# Reading a nanobody interface with a DUF695 protein

Target, a DUF695 domain-containing protein from Niastella yeongjuensis (possibly one domain of it): MAYLILTSNHSKTNNTKHYVGGQLLTDIRILAICKYEDAPGYYLFYCGADWNEFTDTYHDSIEDAIDQAEFEFANTHSDWIFTRK

Starting nanobody: EVQLVESGGGLVQTGDSLRLSCAASGSTSPIFYMAWFRQAPGKQRELVARVNVFGRTKYADFAKVRFTISRDTAKQTVYLQMSSLRPEDTAVYYCAVDDGINPYWGQGTQVTVSS

Backbone model:
Amino acid sequence: MAYLILTSNHSKTNNTKHYVGGQLLTDIRILAICKYEDAPGYYLFYCGADWNEFTDTYHDSIEDAIDQAEFEFANTHSDWIFTRK
Amino acid sequence: EVQLVESGGGLVQTGDSLRLSCAASGSTSPIFYMAWFRQAPGKQRELVARVNVFGRTKYADFAKVRFTISRDTAKQTVYLQMSSLRPEDTAVYYCAVDDGINPYWGQGTQVTVSS
């Protein structure tokens, strides 16, 4: 698992727009990358400040998930916190 | 809103090379992935290769040695260099792009490899 807490240094690019229930998602505060045993790839979760998940994307590698986060939020590539497990 | 124009397919012989091209146009939205898929008669569409906006690639196992994907981000164009073609590579090859979420598909280009 890896996670990233978005700060003012991580400017939104607006390259990808997420809609939940027809509404543009604007309050993403935490990104998380998870690998589950029953799936071959990696989930990138888009979360609020309380770690509540709004939506996710799916990637074949952790590097692709990190790249998508940088595509959406500038200056994030080197700020991930990697945890055991 | 995104339009994809594929080219480069055709009839070739075993051992030949082909280069497929796909140009994306229309919406000014940035493109995260550009990819090639293929579908042979009676089979499901399968990934051949993809490349993200930063140049990171993924290849299907059958493509790892013989095929090379590349991308010109300024032209929003993706290429598939296919070498040492075999009859089992016969398929319709589809260009696909996405913005991180929504995929867009081309119409496909036929590649036929005769023995």

The site centers on a target helix carrying acidic E63, D64, D67 and E70 alongside Q68 and F71. Target H59 and D60 precede this helix, and a loop from N15 to H18 also contributes. The nanobody meets the helix mainly with its binding loops CDR1 and CDR2, while CDR3 reaches the target loop.

Numbering is sequential along each chain, with no antibody scheme, and every substitution is in the binder. All structures and binding outcomes here are computed, not measured.

## Y33K

Q: What happens when lysine replaces this CDR1 tyrosine?

A: The substitution is predicted to stabilize the complex, and the variant becomes the working design. Tyrosine hydrogen-bonds to target H59 and rests against H59 and D64. Lysine trades these contacts for a salt bridge to target D64, which binder F32 now also touches. A positive charge plausibly suits this acidic spot.

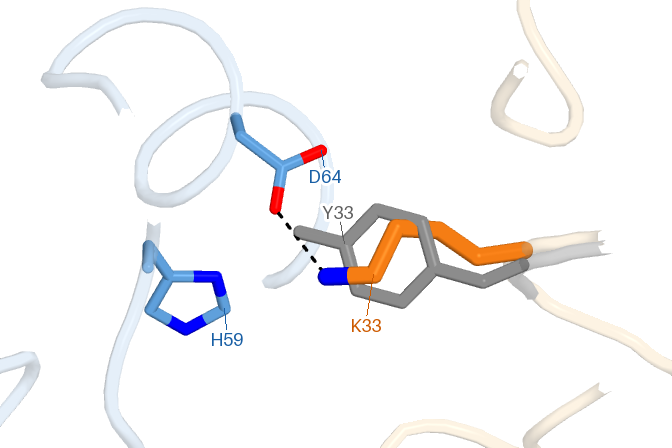
Y33K beside target H59 and D64, with the old side chain gray, the new one orange and target residues blue. Dashes in these pictures mark polar contacts in a single prediction; some don't hold up in repeat predictions, and the text doesn't count them.

## P30S, R56L and I101F

Q: How does one substitution in each CDR play out?

A: Expected affinity falls sharply, so the working design stays. Beforehand, binder P30 touches target N15 and F71, binder R56 forms a salt bridge with target D67, and binder I101 meets target T16 and H18. The variant has no reliable placement. Losing the charge pair may matter, but the three effects cannot be separated.

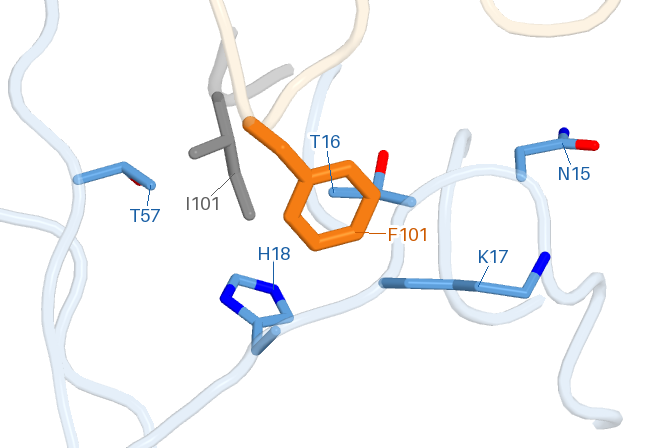
I101F overlaid on the working design's pose, near target N15, T16, K17, H18 and T57.

## K33R, N52K and G100L

Q: What comes of larger side chains at these three positions?

A: They are predicted to destabilize the complex greatly and are dropped. No dependable pose emerges. In the working design, K33 pairs with target D64, binder N52 hydrogen-bonds to target D64 and D67, and binder G100 bonds through its backbone to target Q68. Extra bulk could disturb any of these.

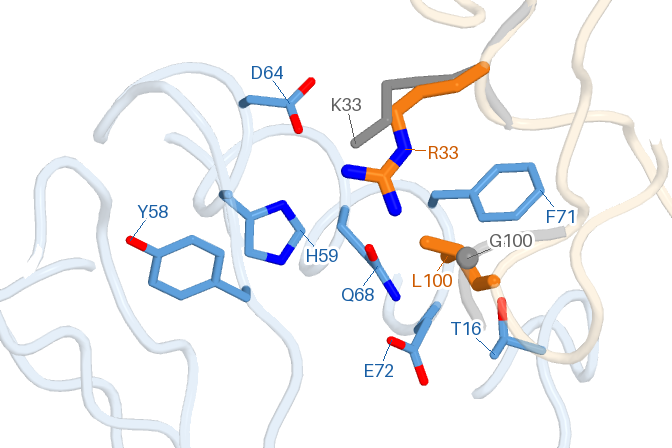
G100L and K33R overlaid on the working design's pose, near target residues including T16, H59, D64 and Q68.

## F54W

Q: Does a larger ring in CDR2 make a difference?

A: Predicted affinity is about the same, and F54 stays. Both rings lie against target D67, E70 and F71. Tryptophan adds a hydrogen bond to the backbone of target D67, a reminder that an extra bond need not bring a net gain.

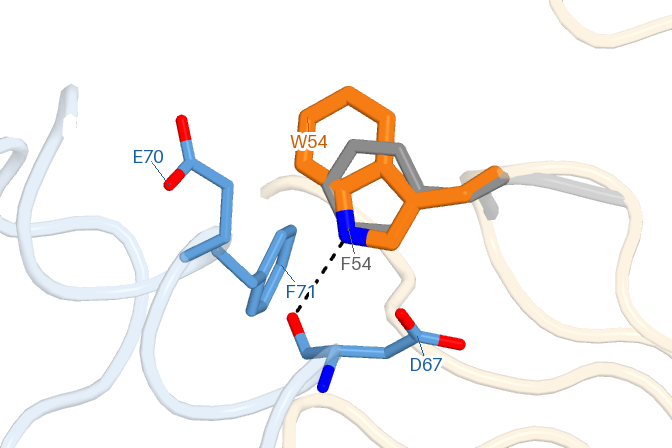
F54W beside target D67, E70 and F71.

## F32V

Q: What if valine takes the place of this CDR1 ring?

A: This is expected to reduce affinity severely, so F32 remains. The phenylalanine spreads across target D64, D67, Q68 and F71, whereas the valine variant cannot be placed with confidence. A short, branched side chain probably cannot cover that stretch of helix.

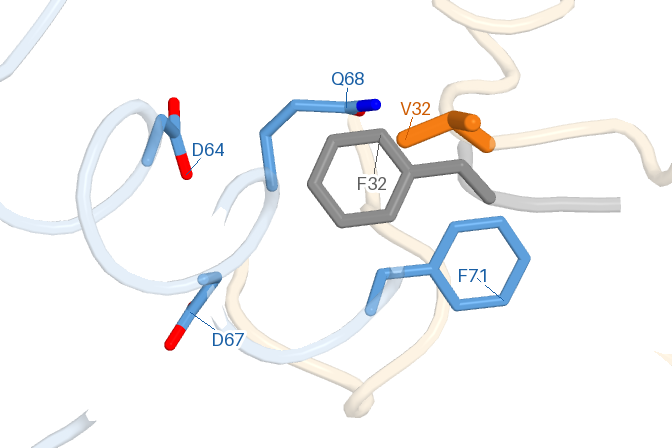
F32V beside target D64, D67, Q68 and F71.

## F32L, G100T and I101V

Q: How does leucine at 32 fare alongside two CDR3 substitutions?

A: The set is predicted to destabilize the complex and is not kept. Binder L32 holds target Q68 and F71 but loses D64 and D67. Binder T100 only grazes target Q68, without glycine's backbone bond, and binder V101 makes no lasting contact.

Elsewhere, binder K33 and N52 lose their bonds to target D64, and binder D99 its backbone bond to target T16. A new salt bridge from binder K58 to target D60 apparently does not compensate.

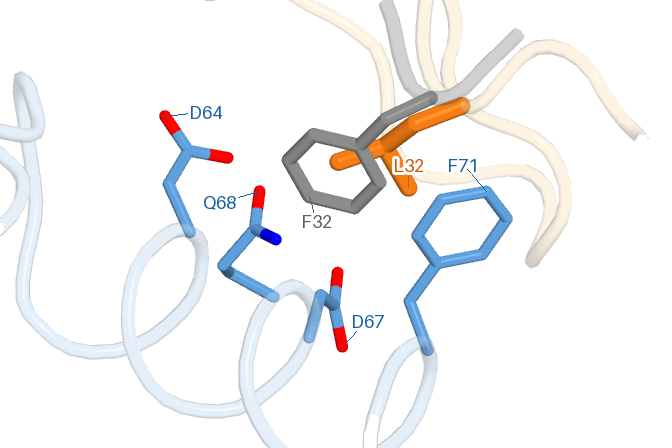
F32L beside target D64, D67, Q68 and F71.

## F32Y, K33G and K58Y

Q: What follows when the ring gains a hydroxyl and two lysines are replaced?

A: A large drop in affinity is predicted, with no trustworthy pose, and the working design stands. Binder K33 normally pairs with target D64, while binder K58 hydrogen-bonds to the backbone of target D60. Removing positive charges from this acidic site is a plausible cause, though no substitution is isolated.

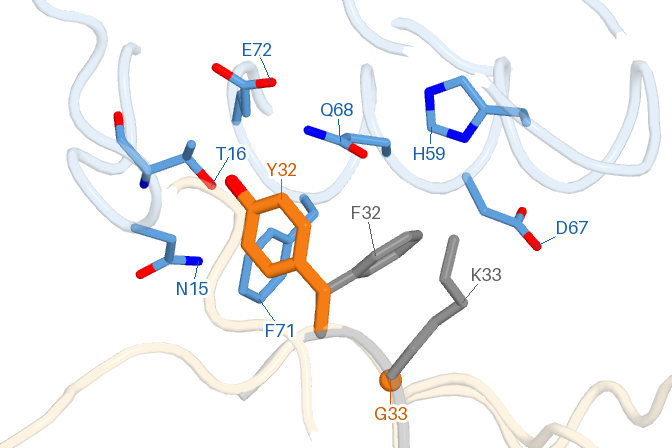
F32Y and K33G overlaid on the working design's pose, near target residues including H59, D67, Q68 and F71.

## S29D, P30S and N52D

Q: How does the interface respond to two aspartates and a serine?

A: The complex is predicted to be strongly destabilized, and the variant, lacking a clear pose, is set aside. Binder S29 only brushes target N15, but binder P30 rests on target N15 and F71, and binder N52 bonds to target D64 and D67. Aspartate at 52 could repel those acids, and losing proline could loosen CDR1.

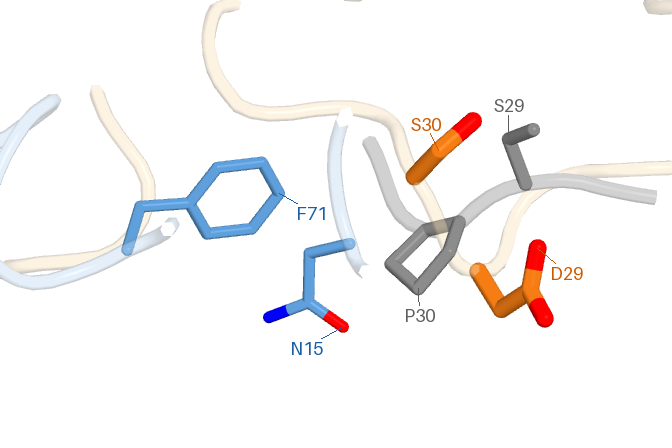
P30S and S29D overlaid on the working design's pose, near target N15 and F71.

## S29T

Q: What does an added methyl group do at this CDR1 position?

A: It leaves expected affinity essentially unchanged, and S29 is retained. Serine and threonine both just skim target N15, so this conservative change at the rim seems to have little to act on.

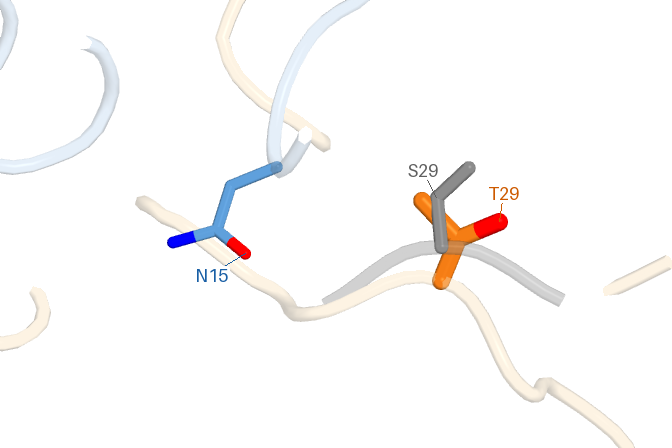
S29T beside target N15.

## I31D, F54V and K58H

Q: What results from an acid in CDR1 with valine and histidine in CDR2?

A: Together they are expected to reduce affinity greatly and are discarded. The variant's pose is uncertain. Binder I31 has only a glancing contact with target F71, binder F54 covers target D67, E70 and F71, and binder K58 engages target D60. Reduced packing and a more negative charge may both contribute.

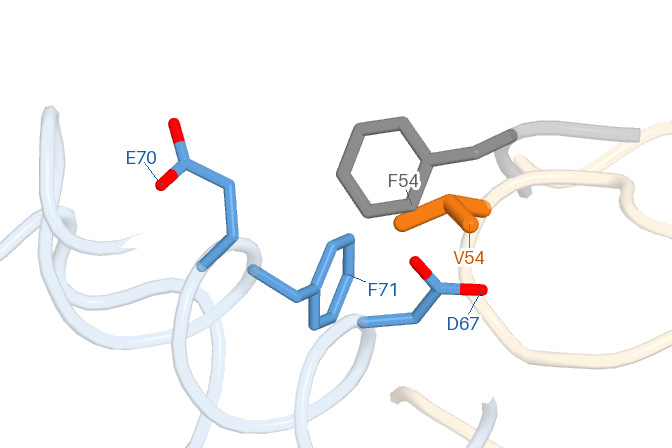
F54V beside target D67, E70 and F71.

## K33E

Q: What happens when the charge at 33 is reversed?

A: The reversal is predicted to destabilize the complex severely, so lysine stays. Glutamate cannot reproduce the salt bridge to target D64, and no convincing pose appears. Since neutral tyrosine is accommodated here and lysine does better, repulsion between acids is a likely explanation.

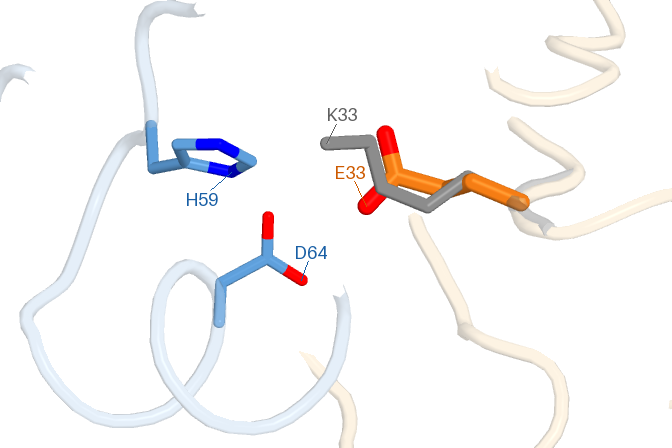
K33E overlaid on the working design's pose, near target H59 and D64.

## F32Y, V53I and D98T

Q: How does tyrosine at 32 fare with isoleucine in CDR2 and threonine in CDR3?

A: This combination is expected to enhance affinity and becomes the working design. Binder Y32 keeps the ring's contacts and adds hydrogen bonds to the target's D64 side chain and the backbone of D64 and Q68. Binder I53, like valine, leans on target F71. Neither residue at binder position 98 contacts the target consistently, although threonine removes a negative charge.

Binder K33 now also packs against target D64, while binder R50 loses its salt bridge there. This variant alone cannot show which substitution earns the gain.

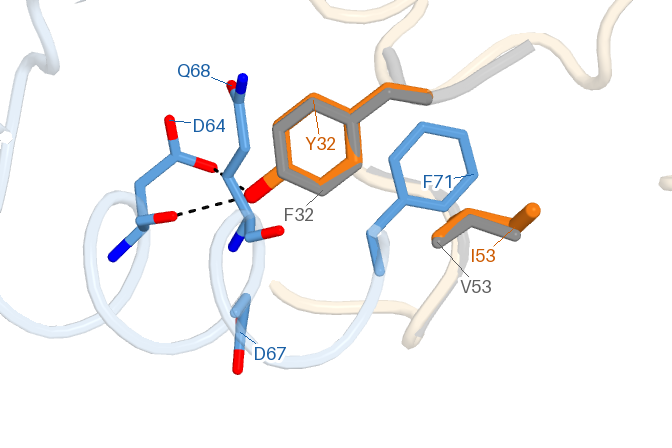
F32Y and V53I beside target D64, D67, Q68 and F71.

## S29H, Y32T and D99K

Q: What do two CDR1 substitutions and a CDR3 charge reversal bring?

A: Predicted affinity drops steeply, no pose is well defined, and none is adopted. Binder S29 and D99 make only marginal contact beforehand, whereas binder Y32 spans target D64, D67, Q68 and F71. Loss of the ring is the leading suspect, given the similar result with valine alone.

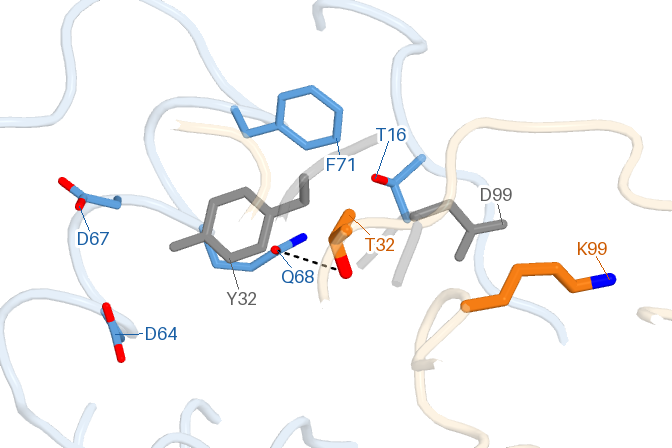
Y32T and D99K beside target T16, D64, D67, Q68 and F71.

## I53M

Q: How does methionine compare with isoleucine in CDR2?

A: Methionine is predicted to destabilize the complex greatly, so I53 is kept. Both side chains touch target F71, and elsewhere binder K33 merely loses its packing against target D64. The contacts do not explain so large an effect, though the position may prefer the branched shape of valine and isoleucine.

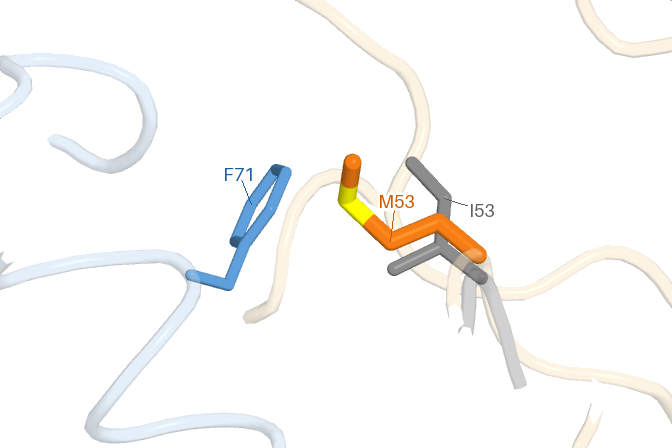
I53M beside target F71.

## I101H

Q: What does a polar ring do at this CDR3 position?

A: It is expected to reduce affinity, and isoleucine remains. Histidine hydrogen-bonds to target H18 and touches H18 and T57, but gives up T16. Binder D99 picks up contact with target T16 and a backbone bond to target Q68, while binder G100 loses its own. The rearranged contacts may be worth less than the original hydrophobic fit.

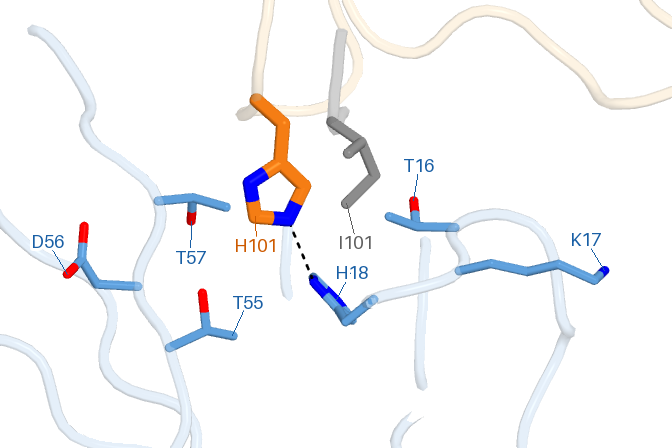
I101H beside target T16, K17, H18, T55, D56 and T57.

## Y32L

Q: What is the effect of leucine at 32 on its own?

A: The substitution is predicted to destabilize the complex and is not carried forward. Leucine reaches target Q68 and F71 but loses tyrosine's hydrogen bonds and its contact with target D64 and D67. Binder K33 also lets go of target D64, although binder R50 and K58 gain salt bridges to target D64 and D60, respectively. Hydrophobicity alone seems insufficient here.

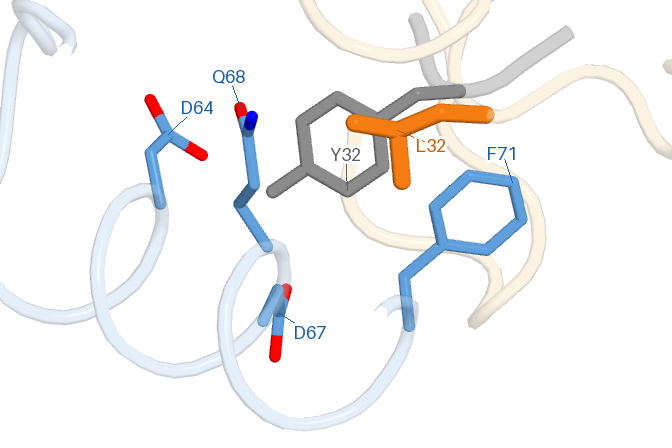
Y32L beside target D64, D67, Q68 and F71.

## Y32F

Q: What changes when only the hydroxyl at 32 is removed?

A: Expected affinity holds about level, and the working design keeps Y32. Phenylalanine covers the same target residues without the hydrogen bonds, and binder R50 regains its salt bridge to target D64. The ring therefore appears to be what counts, suggesting that the earlier gain owes more to V53I, D98T or both.

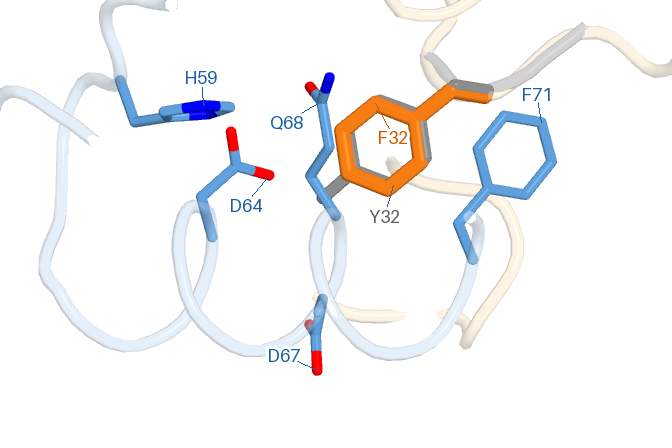
Y32F beside target H59, D64, D67, Q68 and F71.

## R56L

Q: What happens when this CDR2 arginine alone becomes leucine?

A: The change is expected to reduce affinity drastically, so R56 stays. Arginine lies against target E63 and forms a salt bridge with target D67, while the leucine variant finds no reliable pose. This acidic patch probably needs a long, positive side chain, and R56L could by itself account for the earlier result with P30S and I101F.

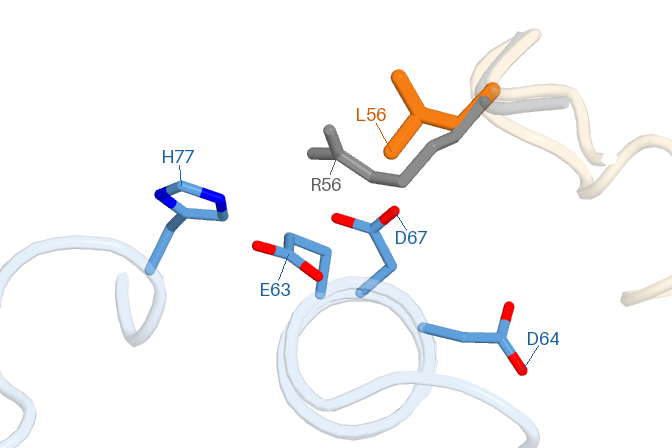
R56L overlaid on the working design's pose, near target E63, D64, D67 and H77.

## The resulting design and what the target wants

The best design overall carries F32Y, Y33K, V53I and D98T: EVQLVESGGGLVQTGDSLRLSCAASGSTSPIYKMAWFRQAPGKQRELVARVNIFGRTKYADFAKVRFTISRDTAKQTVYLQMSSLRPEDTAVYYCAVTDGINPYWGQGTQVTVSS

It is predicted to form a far more stable complex than the starting nanobody, with moderate confidence in the modelled interface.

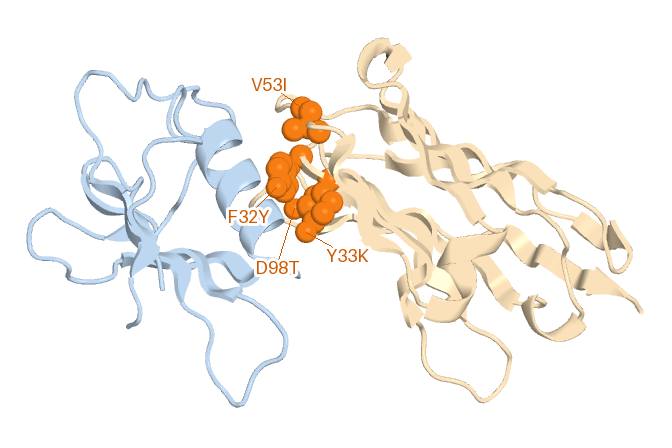
The whole final complex, with the target pale blue, the binder pale orange and side chains that differ from the start as orange spheres.

The predictions favor a binder that meets the target's acids with positive charges and hydrogen-bond donors. Binder K33 pairs with target D64, and binder R56 with target D67, both supported by single substitutions. Binder R50 and K58 engage target D60, and binder N52 bonds to target D64 and D67, though their individual worth is untested.

They also favor an aromatic ring, phenylalanine or tyrosine, at binder position 32, lying along the target helix. Around target F71, they support branched isoleucine at binder position 53 and either phenylalanine or tryptophan at 54, with P30 adding contact. In CDR3, G100 offers its backbone to target Q68, and isoleucine at 101 is preferred to histidine against target T16 and H18.

The changes to avoid, on these predictions, are a nonaromatic residue at binder position 32, an acid at 33, methionine at 53 and leucine at 56. Extra hydrogen bonds alone bring no predicted gain in these variants, so matching charge and covering the helix appear to matter more.